A phenylalanine projecting from a helix marked the centre of the binding site on the target, a YCII-related domain-containing protein. A helical minibinder of 74 residues closed around its ring. All structures and outcomes described here were computed, not measured.

Target sequence: MTRYVFLMYDSEDWYNTADEHAIVDEFALHEQFMEAVRAAGADVVGGEALERSSAASTVRRGATGAGGSGSPEPLVTDGPFADTKEALGGFYVIDAPDLDVALRLARVCPAGTVEVRPVMQMPDDAG

Starting binder: MKKLSEEERKKIVKEAREVYEEVVRVYFKTKDPGKKEKFQKILNRIYVYAFTDEGWEKITLEELREKFLKVVKE

Modelled complex:
Amino acid sequence: MTRYVFLMYDSEDWYNTADEHAIVDEFALHEQFMEAVRAAGADVVGGEALERSSAASTVRRGATGAGGSGSPEPLVTDGPFADTKEALGGFYVIDAPDLDVALRLARVCPAGTVEVRPVMQMPDDAG
Amino acid sequence: MKKLSEEERKKIVKEAREVYEEVVRVYFKTKDPGKKEKFQKILNRIYVYAFTDEGWEKITLEELREKFLKVVKE
Repeated sequence: MTRYVFLMYDSEDWYNTADEHAIVDEFALHEQFMEAVRAAGADVVGGEALERSSAASTVRRGATGAGGSGSPEPLVTDGPFADTKEALGGFYVIDAPDLDVALRLARVCPAGTVEVRPVMQMPDDAG
Repeated sequence: MKKLSEEERKKIVKEAREVYEEVVRVYFKTKDPGKKEKFQKILNRIYVYAFTDEGWEKITLEELREKFLKVVKE
């Protein structure tokens, strides 16, 4: 078993453009995802729904070398680090047998884009 | 960490779906942007309740329904 984070990105305009049927169907897509997770011998061990990107704050460390902010003080800006059309809306933490299984599950994970990131393993655990 | 049986999970998901669908119906009848945003947050929290064994923060379906009804009355 290896632990993965599924970072789930969506258009924040979806609730404004989807009809009622589509939003109800979204719940069923999550049910189907959970069934796929169980059938693959994986587990959803955690997750959260995040606030919209407008509630994010980004803090950049003060300059201590090349490529820094140019200020000794930390720079705090409103908004997310990445300014893209899709925003991070939530995440699942999933234990899966291997990356191939995790990627198959990500294909049916109901989000516009899913970034699959392995949780760091200790050197001895990875073998 | 507590694991639910498949039967227990299916019951939780079924109950969550009922609340979810109720919130969606009211969401589409609501014109106030502030209320719509609060309903969206409730919808998103129902996913955490239904689809994780342990969330970062636990909230019951009853609490989510109470929050929903409070927003309706605002």

That phenylalanine, target F27, lay among binder V13, A16, R17 and Y20 from helix 1 and Y47, A50 and F51 from helix 2. The binder also reached a target strand running from D43 to A49. Each variant was compared with the baseline, meaning the best design up to that point.

The S5A+K41L+D53N variant was predicted to reduce affinity. In binder helix 2, leucine at 41 still touched target E51 but could not keep the lysine's salt bridge. N53 in helix 3 gained a hydrogen bond to the backbone of target V44, while loop position 5 made no lasting contact. The lost charge pair was a plausible cause, though it was not isolated. The starting design remained the baseline.

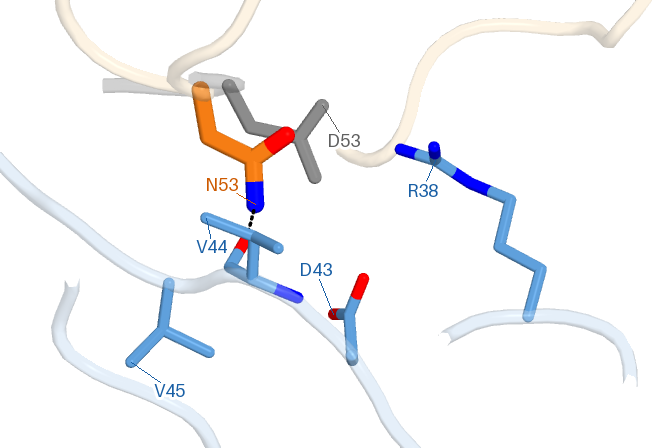
Binder D53N beside target R38, D43, V44 and V45, with the old side chain gray, the new one orange and target residues blue. Dashes in these pictures mark polar contacts in a single prediction; the text follows the consensus of the predictions, so the two can differ.

After Y47L, the binder was expected to bind more tightly. Leucine in helix 2 lay against target F27 and H30, as tyrosine had. Binder Y27 gained contact with target I23, while some packing elsewhere lapsed, including binder F51 against target Y92. A compact aliphatic side chain may have fitted beside the target's rings more easily than another ring did. Y47L entered the baseline.

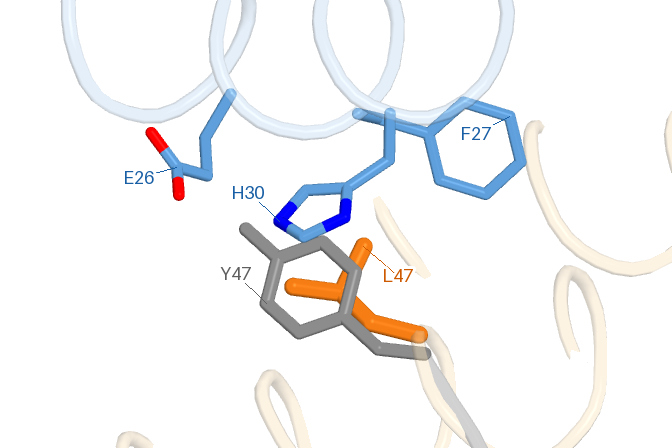
Binder Y47L with target E26, F27 and H30.

Predicted binding with F39L+N44D+V48E worsened. All three edits lay in helix 2. Position 39 had no stable partner, and D44 kept the hydrogen bond to target Y15. The glutamate at 48 bonded to the backbone of target A49, but brought negative charge close to target E48, whose salt bridge with binder R45 disappeared. Repulsion probably contributed, and the edits were dropped.

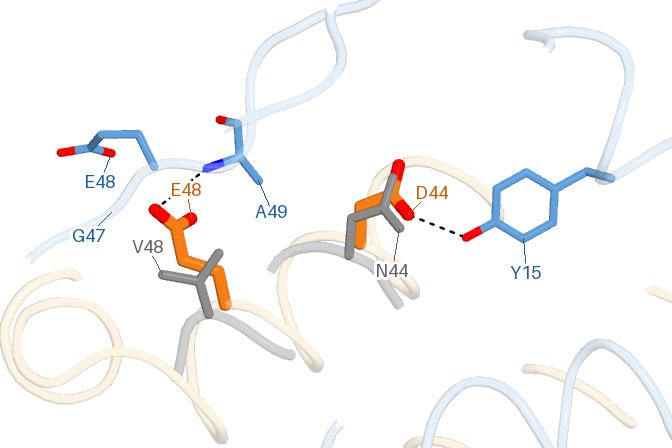
Binder V48E and N44D with target Y15, G47, E48 and A49.

Introducing L43P greatly decreased the modelled affinity. Binder L43 had only grazed target I23, and proline only grazed target Y15, so little direct contact was at stake. Proline, however, lacks the amide hydrogen that a helix needs for its backbone bonding. Distortion of helix 2 was the likely cost, and leucine stayed.

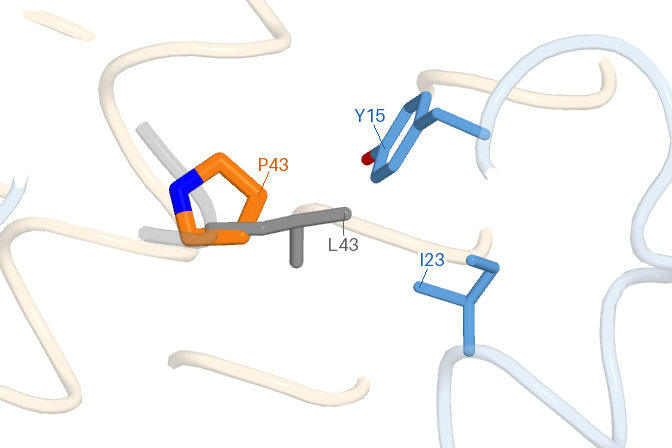
Binder L43P near target Y15 and I23.

L43P+K58L likewise gave a large predicted loss in affinity. Besides placing proline in helix 2, this variant removed the salt bridge from binder K58, in helix 3, to target E48. Because proline alone had been so damaging, the value of that bridge could not be judged. Neither edit was kept.

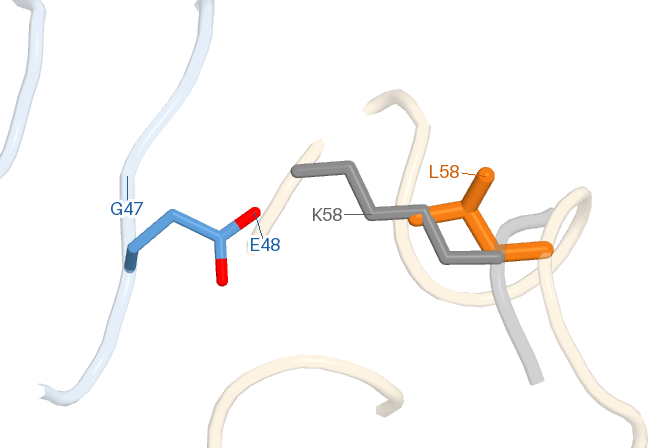
Binder K58L near target G47 and E48.

The computed outcome of R17K+Y27H+F51Y was a large loss of binding. In helix 1, K17 stayed against target F27 but lost the salt bridge to E31, and H27 lost the tyrosine's hydrogen bond to the backbone of target Y15. In helix 2, Y51 retained target H30 and M34 but gave up F27 and E31. Its added hydroxyl may have suited this enclosed position poorly, although any of the edits could have contributed. All were discarded.

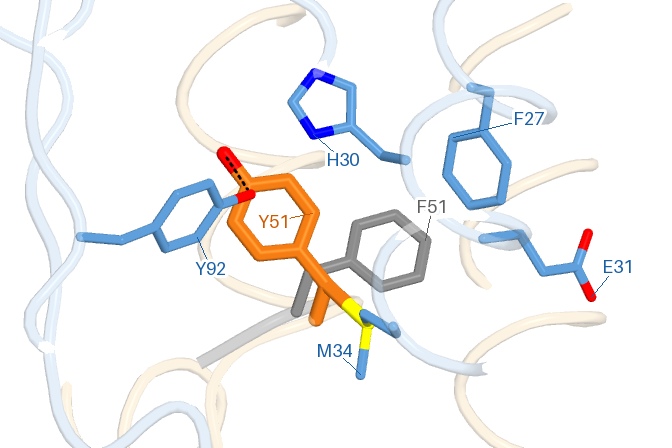
Binder F51Y among target F27, H30, E31, M34 and Y92.

The Q40R+D53R+W56R variant was predicted to enhance affinity. R40 in helix 2 kept the contact with target Y15 and extended to target R52 despite their like charges, while binder E37 formed a salt bridge with R52. In helix 3, R53 only brushed target V45, where aspartate had packed, and position 56 had no steady partner before or after. Added positive charge may have complemented this acidic target, but no single edit could be credited. All three joined the baseline.

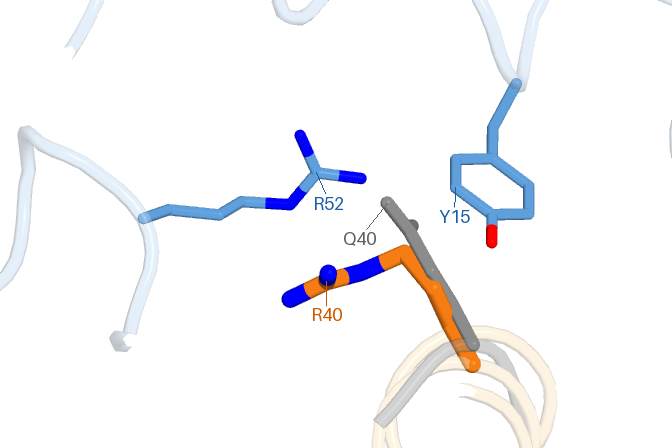
Binder Q40R with target Y15 and R52.

After R45Y+L47Y, the binder was expected to bind much more loosely. Y45 in helix 2 lost the arginine's salt bridge to target E48 and found no replacement. Y47 formed a hydrogen bond to target H30 but lacked the leucine's contact with E26. The result agreed with the earlier preference for leucine, and the broken salt bridge may have deepened the loss. R45 and L47 remained.

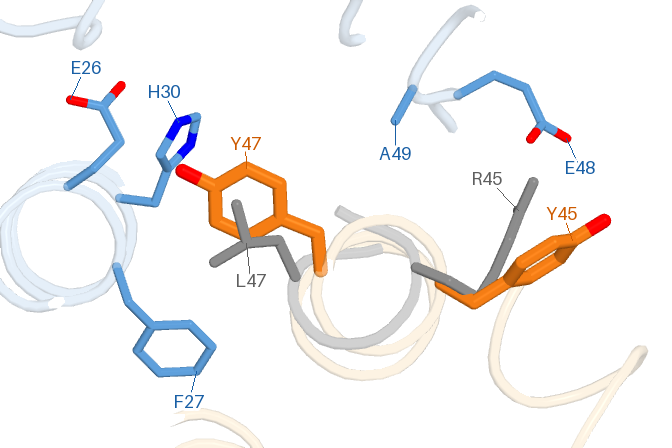
Binder L47Y and R45Y with target E26, F27, H30, E48 and A49.

Modelled binding with R9F+K58R held. In helix 1, phenylalanine replaced a positive charge near target R38 with a ring lying against M34, E35 and R38. Binder R58 preserved the salt bridge to target E48. The new packing looked favorable but brought no clear benefit, so the baseline stood.

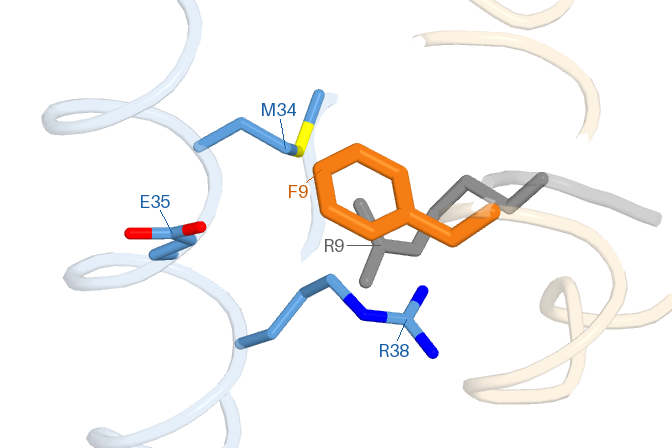
Binder R9F with target M34, E35 and R38.

Introducing S5T+K41R left the predicted affinity essentially unchanged. Both edits were conservative: threonine at loop position 5 had no settled contact, like serine before it, and arginine at 41 paired with target E51 as lysine had. The variant was not adopted.

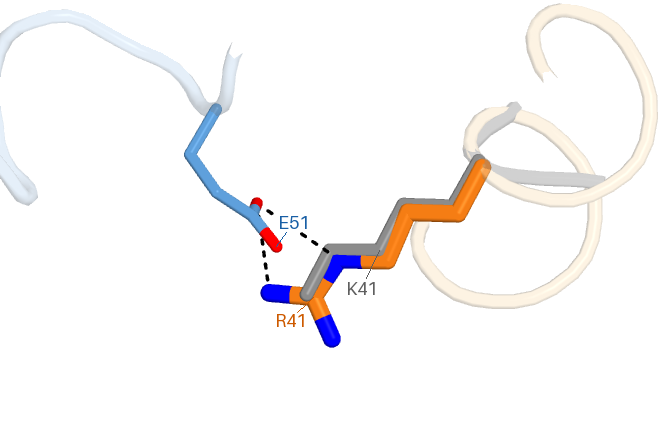
Binder K41R beside target E51.

R9F alone made no real difference to computed affinity. The ring rested on target R38, and elsewhere binder R53 formed a salt bridge with target D43. Removing the like-charge pairing at position 9 was apparently not enough by itself, and the baseline was retained.

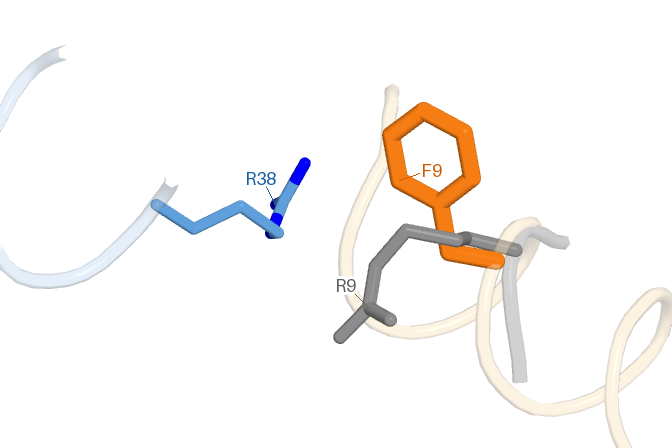
Binder R9F beside target R38.

The predicted outcome of R9F+K41R was a gain in binding. F9 lay against target M34 and R38, and R41 maintained the salt bridge to target E51. The backbone of binder L4 also gained a hydrogen bond to R38. An aromatic ring suits methionine and the long stem of arginine, but neither edit had helped in earlier variants. Small benefits may have added up, though the contacts did not clearly show why. Both edits entered the baseline.

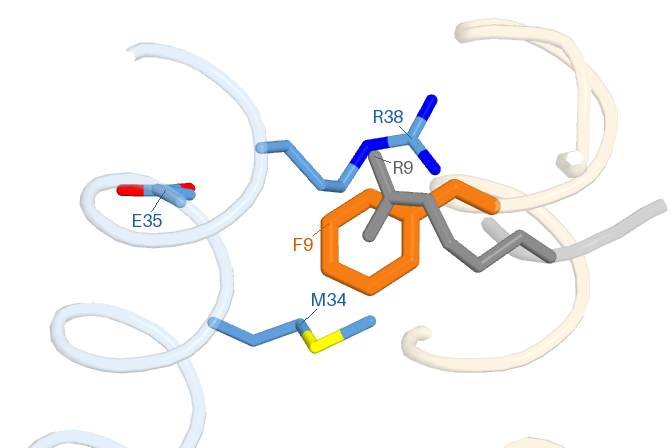
Binder R9F among target M34, E35 and R38.

The L4D+R40D variant was affinity-reducing in the model. Loop position 4 kept its hydrogen bond to target R38, which came from the backbone. The short D40 no longer reached target Y15 or R52. Lost packing or extra negative charge facing an acidic target could have been responsible, and both edits were set aside.

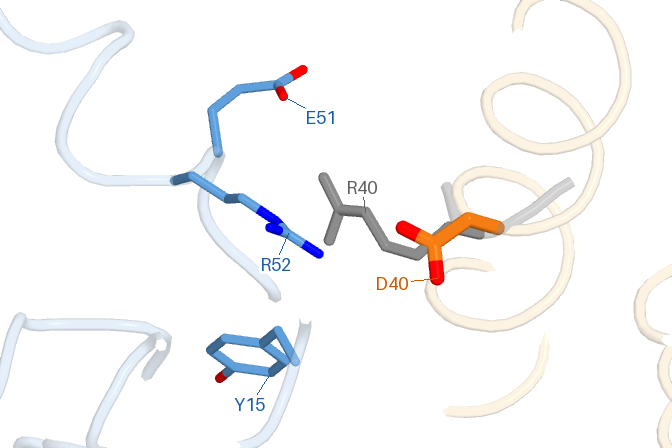
Binder R40D near target Y15, E51 and R52.

After F9A, the binder was predicted to bind more loosely. Alanine was too small to reach target M34 and R38, and the backbone hydrogen bonds from binder L4 to target R38 and from binder R53 to target V44 vanished too. This single edit indicated that the ring mattered in this baseline, even though R9F alone had been neutral. F9 stayed.

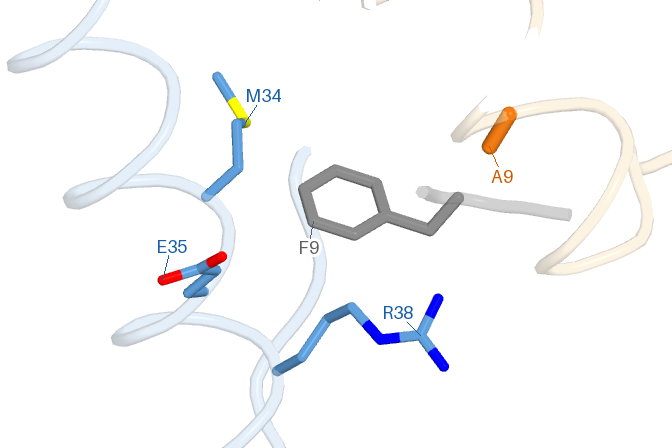
Binder F9A near target M34, E35 and R38.

Computed binding with K3Y+R17F held. In the binder's opening loop, Y3 exchanged a hydrogen bond to the backbone of target G41 for contact with D43. F17 lost the salt bridge to target E31 but lay against target V24 as well as F27. New packing may have offset the lost polar bonds. The baseline did not change.

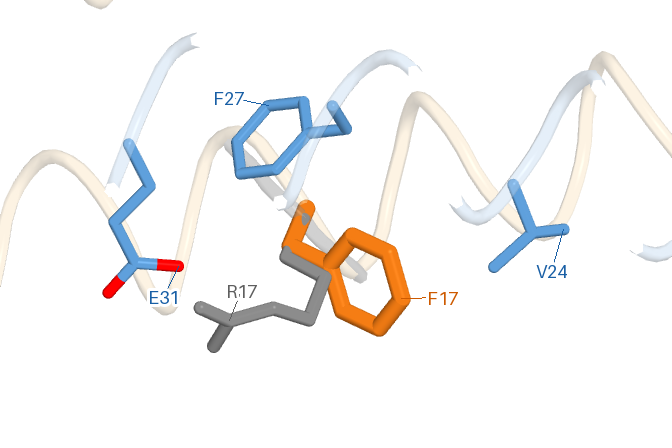
Binder R17F with target V24, F27 and E31.

Introducing M1L+E6L decreased the predicted affinity. Position 1 had no lasting contact with either side chain. In helix 1, however, leucine at 6 only skimmed target R38, where glutamate had made a salt bridge, and binder R53 also lost its bonds to target D43 and V44. E6L was therefore the likelier cause, though it was not tested alone. Neither edit was kept.

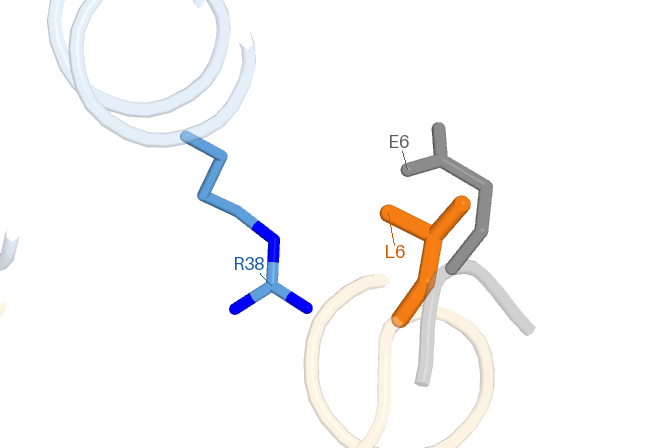
Binder E6L beside target R38.

R17L made no real difference to modelled affinity. Leucine continued to cover target F27 without the salt bridge to E31. Together with the phenylalanine variant, this suggested that nonpolar contact was sufficient at 17, and that the large loss with R17K+Y27H+F51Y owed more to the other two edits. R17 remained.

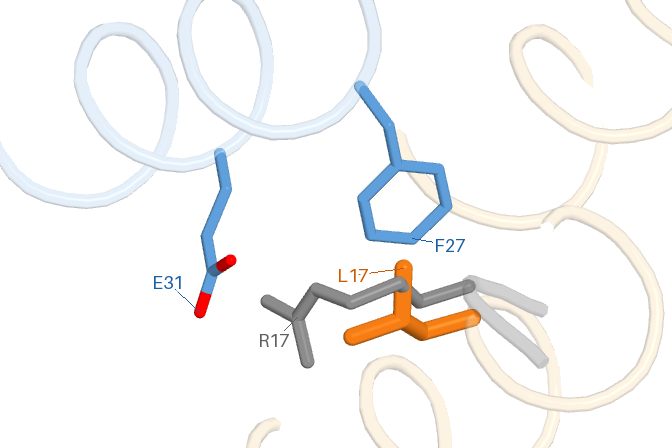
Binder R17L with target F27 and E31.

The predicted outcome of R40Q was no real change in binding. The restored glutamine made only glancing contact with target Y15 and R52, so the arginine's packing seemed dispensable. By inference, the earlier gain from three arginines owed more to position 53 or 56, and the loss with L4D+R40D more to the aspartates than to missing arginine contacts. R40 stayed in the baseline.

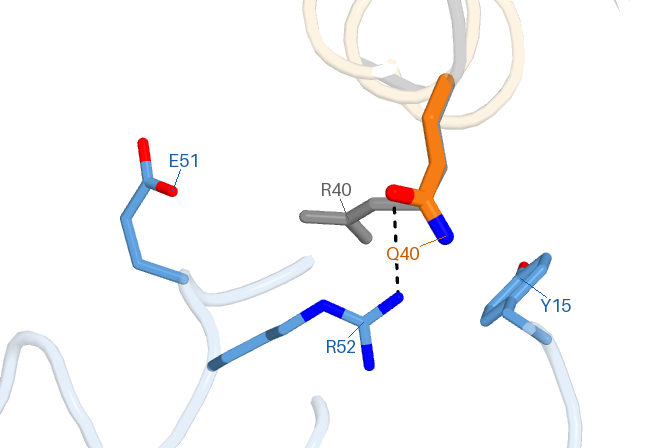
Binder R40Q near target Y15, E51 and R52.

The V24M variant was predicted to reduce affinity. In binder helix 1, valine had fitted against target E20, I23 and V24, whereas methionine lost E20. Binder Y20 also stopped packing against target I23, and the distant binder R53 lost its backbone pairing with target V44 and V45. The longer side chain may have shifted how the binder sat, and it was not kept.

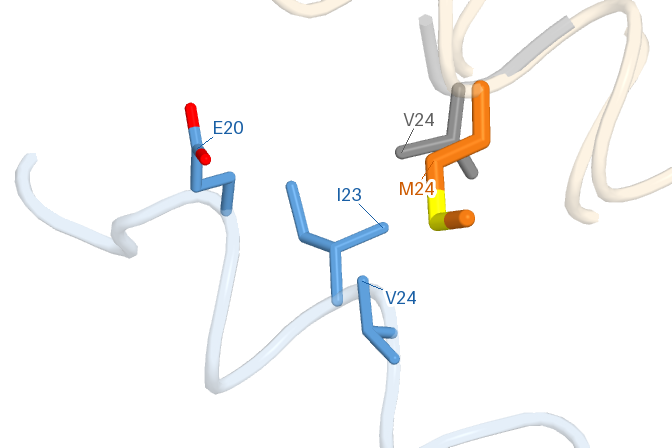
Binder V24M with target E20, I23 and V24.

The best design overall carried R9F+Q40R+K41R+Y47L+D53R+W56R. It was predicted to bind far better than the starting design, and its interface was modelled with confidence.

Final binder: MKKLSEEEFKKIVKEAREVYEEVVRVYFKTKDPGKKEKFRRILNRILVYAFTREGREKITLEELREKFLKVVKE

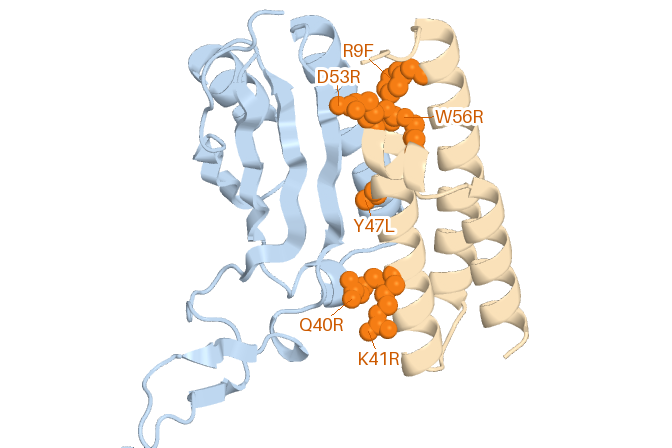
The final complex, with the target pale blue, the binder pale orange and side chains that differ from the start shown as orange spheres.

For this target, the predictions favored a closely fitted nonpolar surface around target F27 and its helix. Binder V13, A16, Y20, L47, A50 and F51 supplied it, with leucine preferred to tyrosine at 47, while position 17 accepted arginine, leucine or phenylalanine. Toward one end of the target helix, binder V24, Y27 and F28 covered target I23, and compact valine did better than methionine at 24. Toward the other, phenylalanine at binder 9 did better than alanine against target M34 and R38, although it improved on arginine only alongside K41R.

Around that core, the favored designs kept complementary charges: binder E6 opposite target R38, a basic residue at 41 opposite target E51, and R45 opposite target E48. Binder R53 paired with target D43 and, together with E54, made backbone hydrogen bonds to the target strand. The predictions argued most directly against proline within helix 2. With less certainty, because the edits came in groups, they also disfavored new acidic residues on that helix, removal of the charges at 6, 41 and 45, and replacement of binder Y27 and F51.